# Mutational series of a minibinder against a FidL-like membrane protein

The target was a FidL-like membrane protein from Enterobacterales, and the sequence used may represent a single domain. Its binding site lay mainly on β-strands and adjoining loops.

Target sequence: MKKPIVYMLTLVAVFFIGNTAMHDSEIKDDSPFSCTARYTTQMNDVQISAIIRFIFNNGDGIATLDGSMIDGPGPQKTVSRKVLFKYQRENTSYFLTTTNAITQLDDDSNTDELKKNIPDFYLMKDGTINFGIYPLKQKSYLFTTRKIPFFYCKT

Starting minibinder, 88 residues: DNVYVEDLEKGIITYSRDGDDLIIEVKSKHSPDYLVIVLEDNDDDPNLWYVSVLVRKGGKKKLYLYDFNSLEDALKFIKEAIEKFINQ

Predicted starting complex, target first:
Amino acid sequence: MKKPIVYMLTLVAVFFIGNTAMHDSEIKDDSPFSCTARYTTQMNDVQISAIIRFIFNNGDGIATLDGSMIDGPGPQKTVSRKVLFKYQRENTSYFLTTTNAITQLDDDSNTDELKKNIPDFYLMKDGTINFGIYPLKQKSYLFTTRKIPFFYCKT
Amino acid sequence: DNVYVEDLEKGIITYSRDGDDLIIEVKSKHSPDYLVIVLEDNDDDPNLWYVSVLVRKGGKKKLYLYDFNSLEDALKFIKEAIEKFINQ
């Protein structure tokens, strides 16, 4: 028998004794929120290190991506992107669609180079991304996709 | 970077920090199952610690939230949760 499953269920019961449906208690209108996440990835000799900021407000949002990209032996490039988006929420599932993508003045990257490693959501109009977004206790959020990776987004 | 990785026979454990917060990802090597743990302190009470556990198992995700009255107790729980997930 696998002990972690029993242990996990036992510990969950401790949290739910006084707060049944704590995660499920408020399936209501989205309160506006914002948060900042640090994101670092290294894939195929490409390293991207960035700060991602999200703002969600009643079906409209803003995301910023500020950081750097190093592609193998090539020079470090500055990434500075801002997107306006619309979103629809179904419980923890968020469906985001970019309505305007802005390359900021200090950005010296190339969109075609970024597309290899960064979802179109951050780069161009009509790009999409789907997140599971899970509120935590200290006004922080876990953003997930269908698979790892995820990011931890703090207010 | 504040990232440390343990590559074990049954899984991969990634530890990362964001300020004082600890984020731990445990990924199974035999399935798409995973465990994400976030340790946070309370802003007002230095003895109060929060552990959030997001579990993906059987294609379903569940979030569990725990309070602890000491960092030591929070870390003991985290260690036990990781060991049990890895050894399942």

The starting binder laid its own strands against target Y134, L136, L142, F150 and Y152, with polar contacts to target K137, S140 and K154. All structures and outcomes were computational predictions, and none was tested experimentally. Each candidate was made from the running best, initially the starting design, and compared with it. Residues belong to the binder unless labelled as the target's.

## 1. N42D

Loop residue N42 only grazed target Q138. N42D was predicted to have a neutral influence on binding and was not kept. The pose shifted, but aspartate made the same marginal contact.

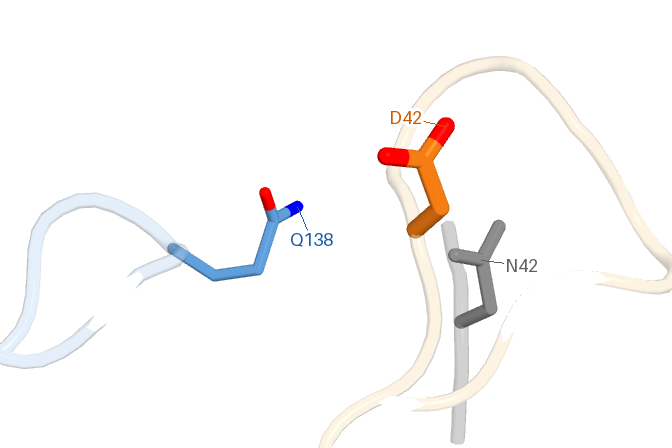
N42D beside target Q138, with the old side chain in gray, the new one in orange and target residues in blue. These views use one predicted model apiece and draw its polar contacts as dashes; the text follows the consensus of the predictions, so the two can differ.

## 2. L63F

L63, on strand 6, rested against target Y134 and L136. Predicted binding under L63F was impaired, so leucine stayed. Phenylalanine reached the same partners, but the pose moved: K61 lost target Y134 while E40 gained target L136. The larger ring may have fitted only by displacing the binder.

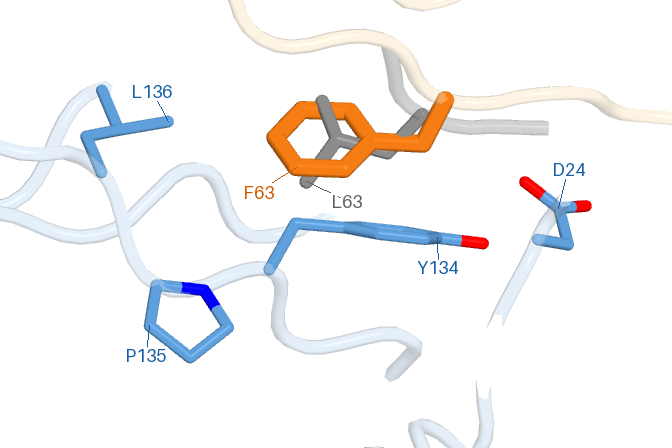
L63F with target D24, Y134, P135 and L136.

## 3. L63S

The same leucine, lying against target Y134 and L136, became serine. Modelling placed L63S far below the running best. No reliable binding pose emerged, possibly because a small polar side chain could not cover this hydrophobic patch.

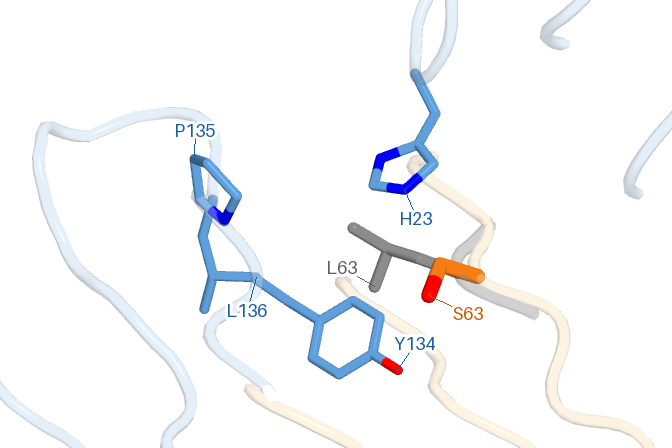
L63S with target H23, Y134, P135 and L136.

## 4. D18Y

D18, on strand 2, touched target Y152 and K154, forming a salt bridge and a backbone hydrogen bond with the lysine. For predicted binding, D18Y was beneficial, and this candidate became the running best. Tyrosine gave up both bonds but still touched both residues. It also reached target A37 and R38 and hydrogen-bonded to the backbone of target T36. The wider coverage probably outweighed the lost charge pair.

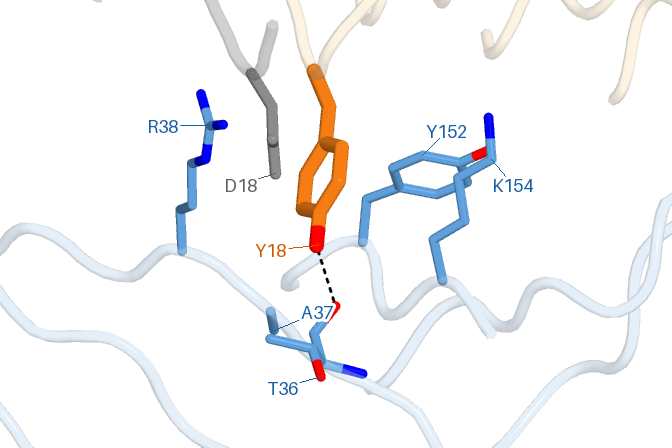
D18Y with target T36, A37, R38, Y152 and K154.

## 5. D43L

Loop residue D43 formed a hydrogen bond with target Q138. D43L had little influence on modelled binding and was not retained. Leucine bonded to the same glutamine through its backbone, which may have made the side chain dispensable, although E40 no longer lay against that glutamine.

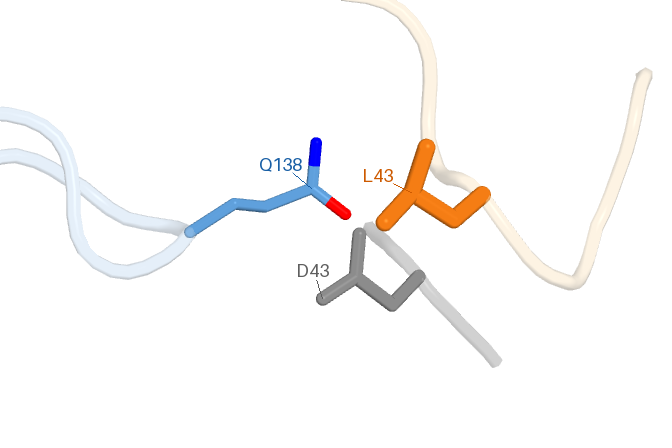
D43L beside target Q138.

## 6. N42E

N42, at the edge of contact with target Q138, became glutamate. Predicted binding under N42E was severely impaired, and asparagine stayed. The binder could not be placed with confidence. Aspartate had been tolerated before D18Y, so charge alone seemed an unlikely cause, and the contacts did not explain the loss.

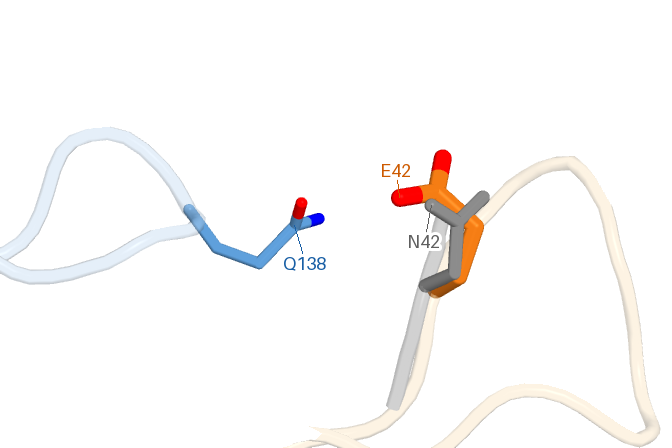
N42E beside target Q138.

## 7. E25L

E25, on strand 3, lay against target F150. The prediction placed E25L above the running best, and it was carried forward with D18Y. Leucine touched the same residue, and a nonpolar side chain probably suited the aromatic ring better than a carboxylate, which is costly to shield from water.

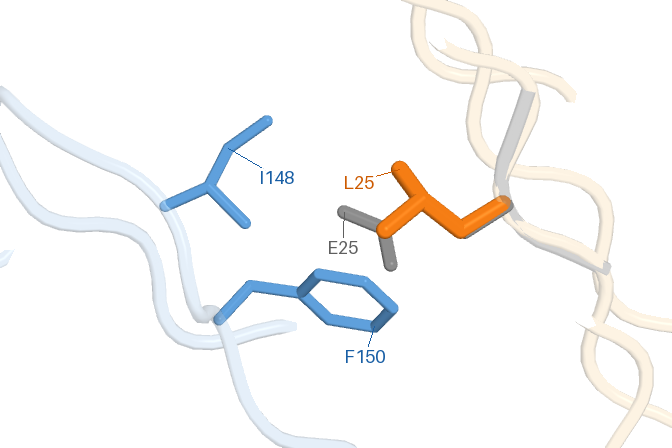
E25L with target I148 and F150.

## 8. E40Q

E40, on strand 4, touched target Q138 and hydrogen-bonded to target S140 and Y152. For predicted binding, E40Q was very harmful, leaving the running best unchanged. No dependable complex was obtained. A neutral amide can also bond to hydroxyl groups, so the earlier contacts offered no clear explanation.

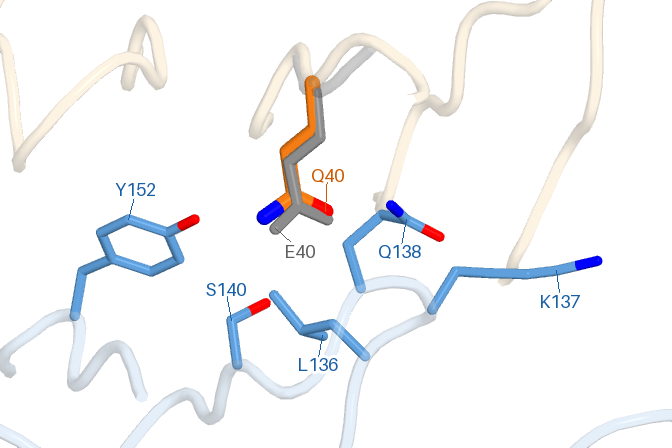
E40Q with target L136, K137, Q138, S140 and Y152.

## 9. Y34F/L63G

Y34, on strand 4, only brushed target T144, while L63 covered target Y134 and L136. Y34F/L63G was predicted to disfavor binding strongly and was dropped. The binder's position became uncertain. Loss of the leucine side chain would fit the L63S result, but neither mutation was tested alone.

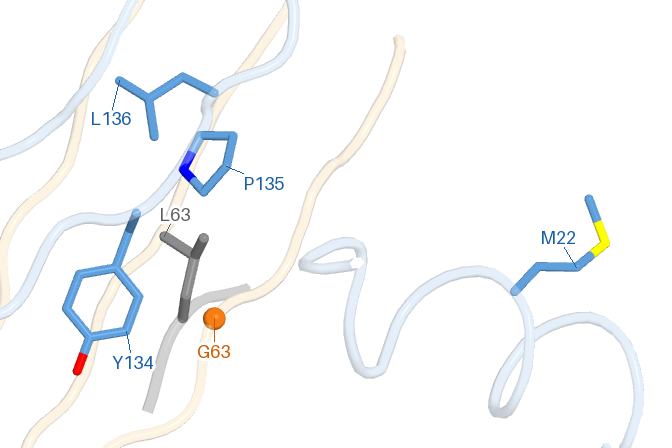
L63G with target M22, Y134, P135 and L136.

## 10. E40Q/D41Q

On strand 4, E40 bonded to target S140 and Y152 and touched target Q138, which D41 scarcely reached. Predicted binding under E40Q/D41Q was improved, and both mutations joined the running best. Q40 kept both hydrogen bonds and added one to the backbone of target K137. Q41 bonded to target Q138 through its own backbone, D43 switched to doing the same, and L65 lost contact with target K137.

Unlike a carboxylate, an amide can donate hydrogen bonds, which may have supported this rearranged network. Since E40Q alone had fared much worse in the same background, Q40 appeared to depend on D41Q. The effect of D41Q by itself remained unknown.

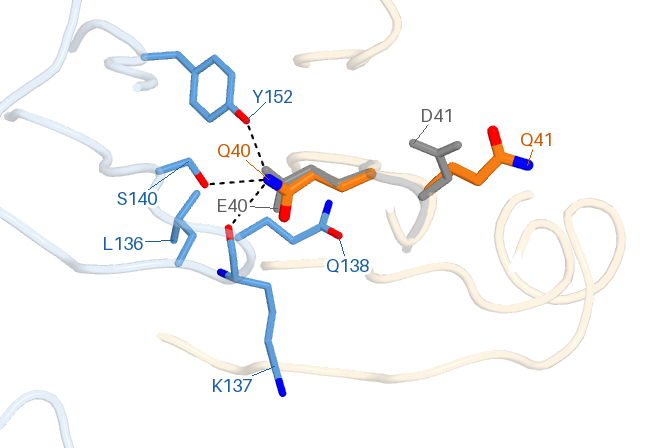
E40Q/D41Q with target L136, K137, Q138, S140 and Y152.

## 11. V38A/K76Q

V38, on strand 4, sat among target L136, L142 and Y152, whereas K76 on the helix had no stable target contact. Modelling put V38A/K76Q far below the running best, with no trustworthy pose. Alanine may have left a gap in the hydrophobic center of the interface, although a contribution from K76Q could not be excluded.

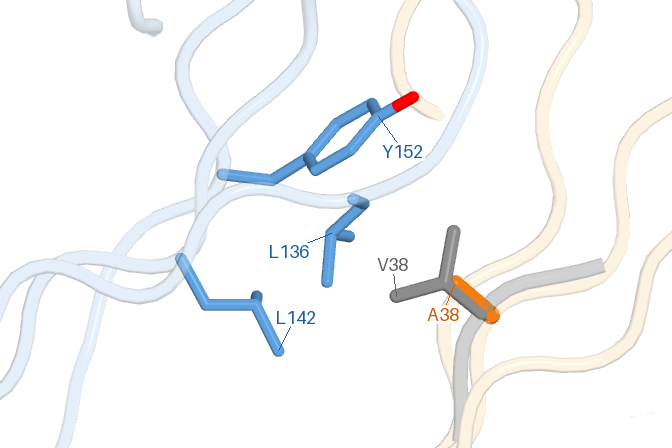
V38A with target L136, L142 and Y152.

## 12. Y64F

Y64, on strand 6, leaned on target M22. For predicted binding, Y64F was inconsequential, and tyrosine stayed. Phenylalanine made no lasting target contact, suggesting that the methionine contact contributed little.

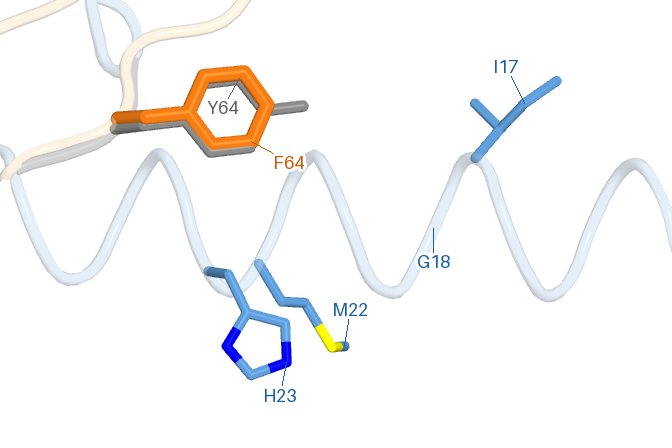
Y64F with target I17, G18, M22 and H23.

## 13. Y18F

Y18 touched target A37, R38, Y152 and K154 and bonded to the backbone of target T36. Y18F had a neutral influence on computed binding and was not adopted. In a shifted pose, phenylalanine lacked the hydrogen bond but contacted target T36, R38, Y152 and K154. The ring therefore seemed to matter more than the hydroxyl.

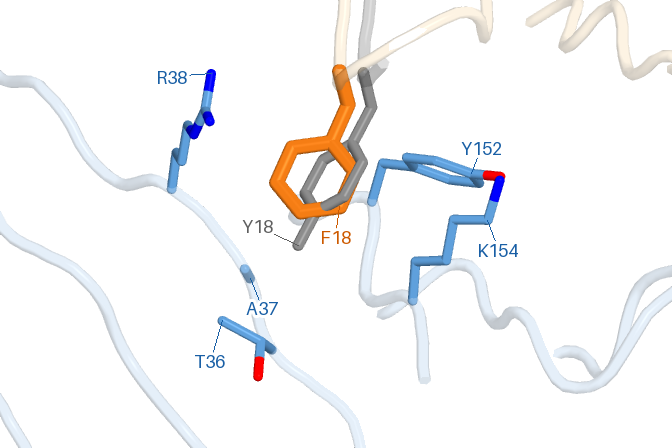
Y18F with target T36, A37, R38, Y152 and K154.

## 14. L65E/E80K

L65, on strand 6, touched target H23, and helix residue E80 had no consistent target partner. Predicted binding under L65E/E80K was preserved, and the running best stood. E65 skimmed target L136 and K137, K80 stayed out of contact, and D43 settled against target Q138. Position 65 was perhaps exposed enough to accept a charge.

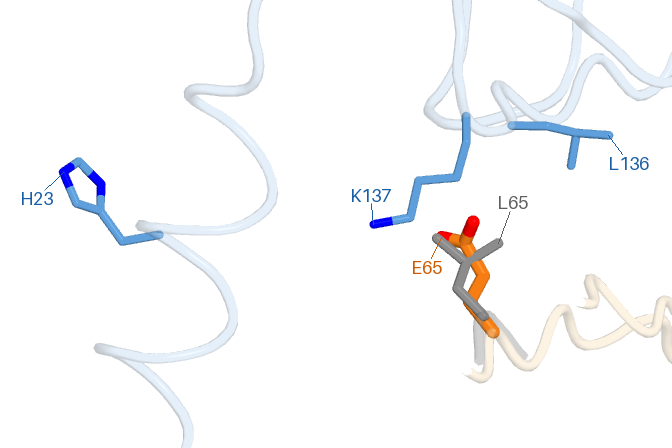
L65E with target H23, L136 and K137.

## 15. D43P/F77Y

The backbone of D43 bonded to target Q138, while helix residue F77 lay outside the interface. D43P/F77Y was highly detrimental to predicted binding and was discarded. No reliable pose was found. Proline lacks a backbone amide hydrogen and restricts loop shape, so it may have broken that bond, but F77Y could also have disturbed the binder's fold.

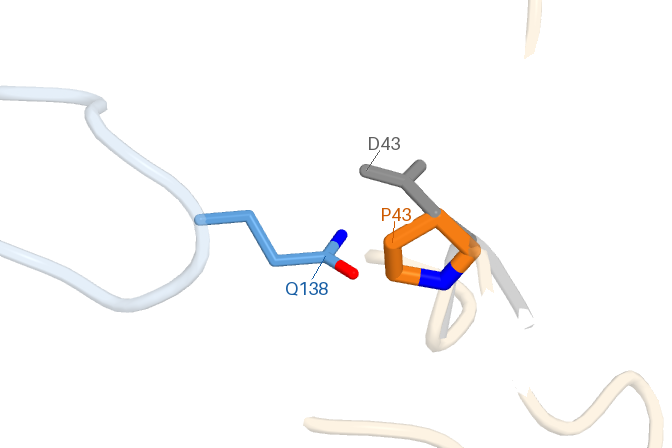
D43P beside target Q138.

## 16. K61N/K76E

K61, on strand 6, lay along target Y134 and T144, and K76 made no persistent target contact. K61N/K76E greatly disfavored binding in the prediction and was not kept. The complex was poorly defined. Asparagine may have been too short to replace lysine's packing, though the charge reversal on the helix was not tested separately.

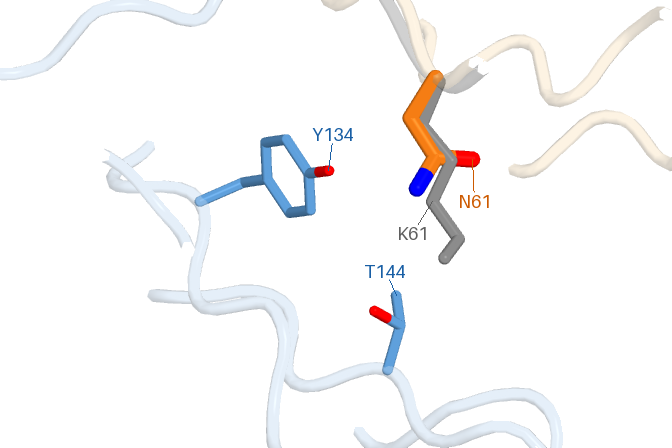
K61N with target Y134 and T144.

## 17. F68V/E72A

Neither F68 on strand 6 nor E72 on the helix engaged the target steadily. Modelling placed F68V/E72A level with the running best, which was retained. The new residues also stayed outside the interface, probably explaining the lack of effect.

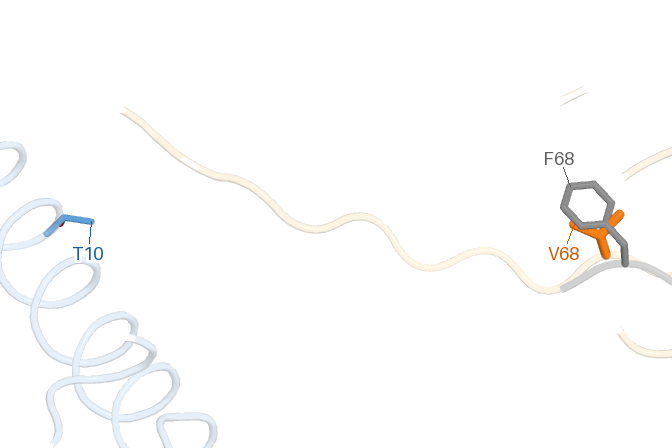
F68V with target T10.

## The best design and what the target favors

The best design was candidate 10, carrying D18Y/E25L/E40Q/D41Q. Its predicted binding was far better than that of the start, and its interface was modelled with confidence.

Final sequence: DNVYVEDLEKGIITYSRYGDDLIILVKSKHSPDYLVIVLQQNDDDPNLWYVSVLVRKGGKKKLYLYDFNSLEDALKFIKEAIEKFINQ

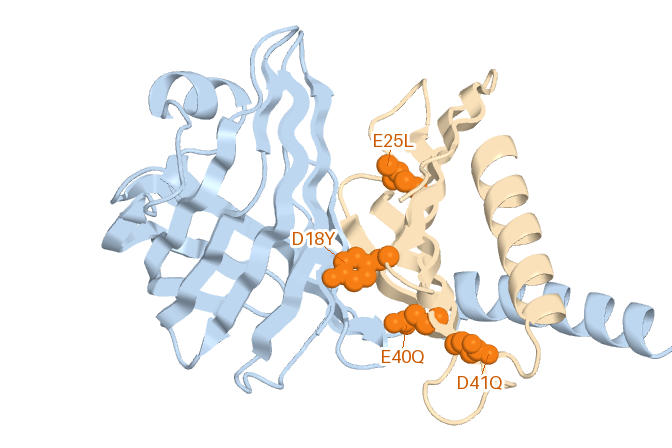
The final complex, with the target in pale blue, the binder in pale orange and side chains that differ from the start as orange spheres.

The predictions favored a nonpolar binder surface over target Y134, L136, L142, F150 and Y152, supplied by I23, L25, V36, V38, L54 and L63. Leucine was preferred to glutamate at position 25, and to both phenylalanine and serine at 63. Position 18 favored an aromatic ring, tyrosine or phenylalanine, reaching target R38, Y152 and K154. Near target K137, Q138 and S140, the favored arrangement was Q40 together with Q41, accompanied by a backbone hydrogen bond from position 43.

The predictions argued against N42E and against E40Q without D41Q. On the less certain evidence of paired mutations, they also favored keeping valine at 38 and the long lysine side chain at 61, and avoiding proline at 43.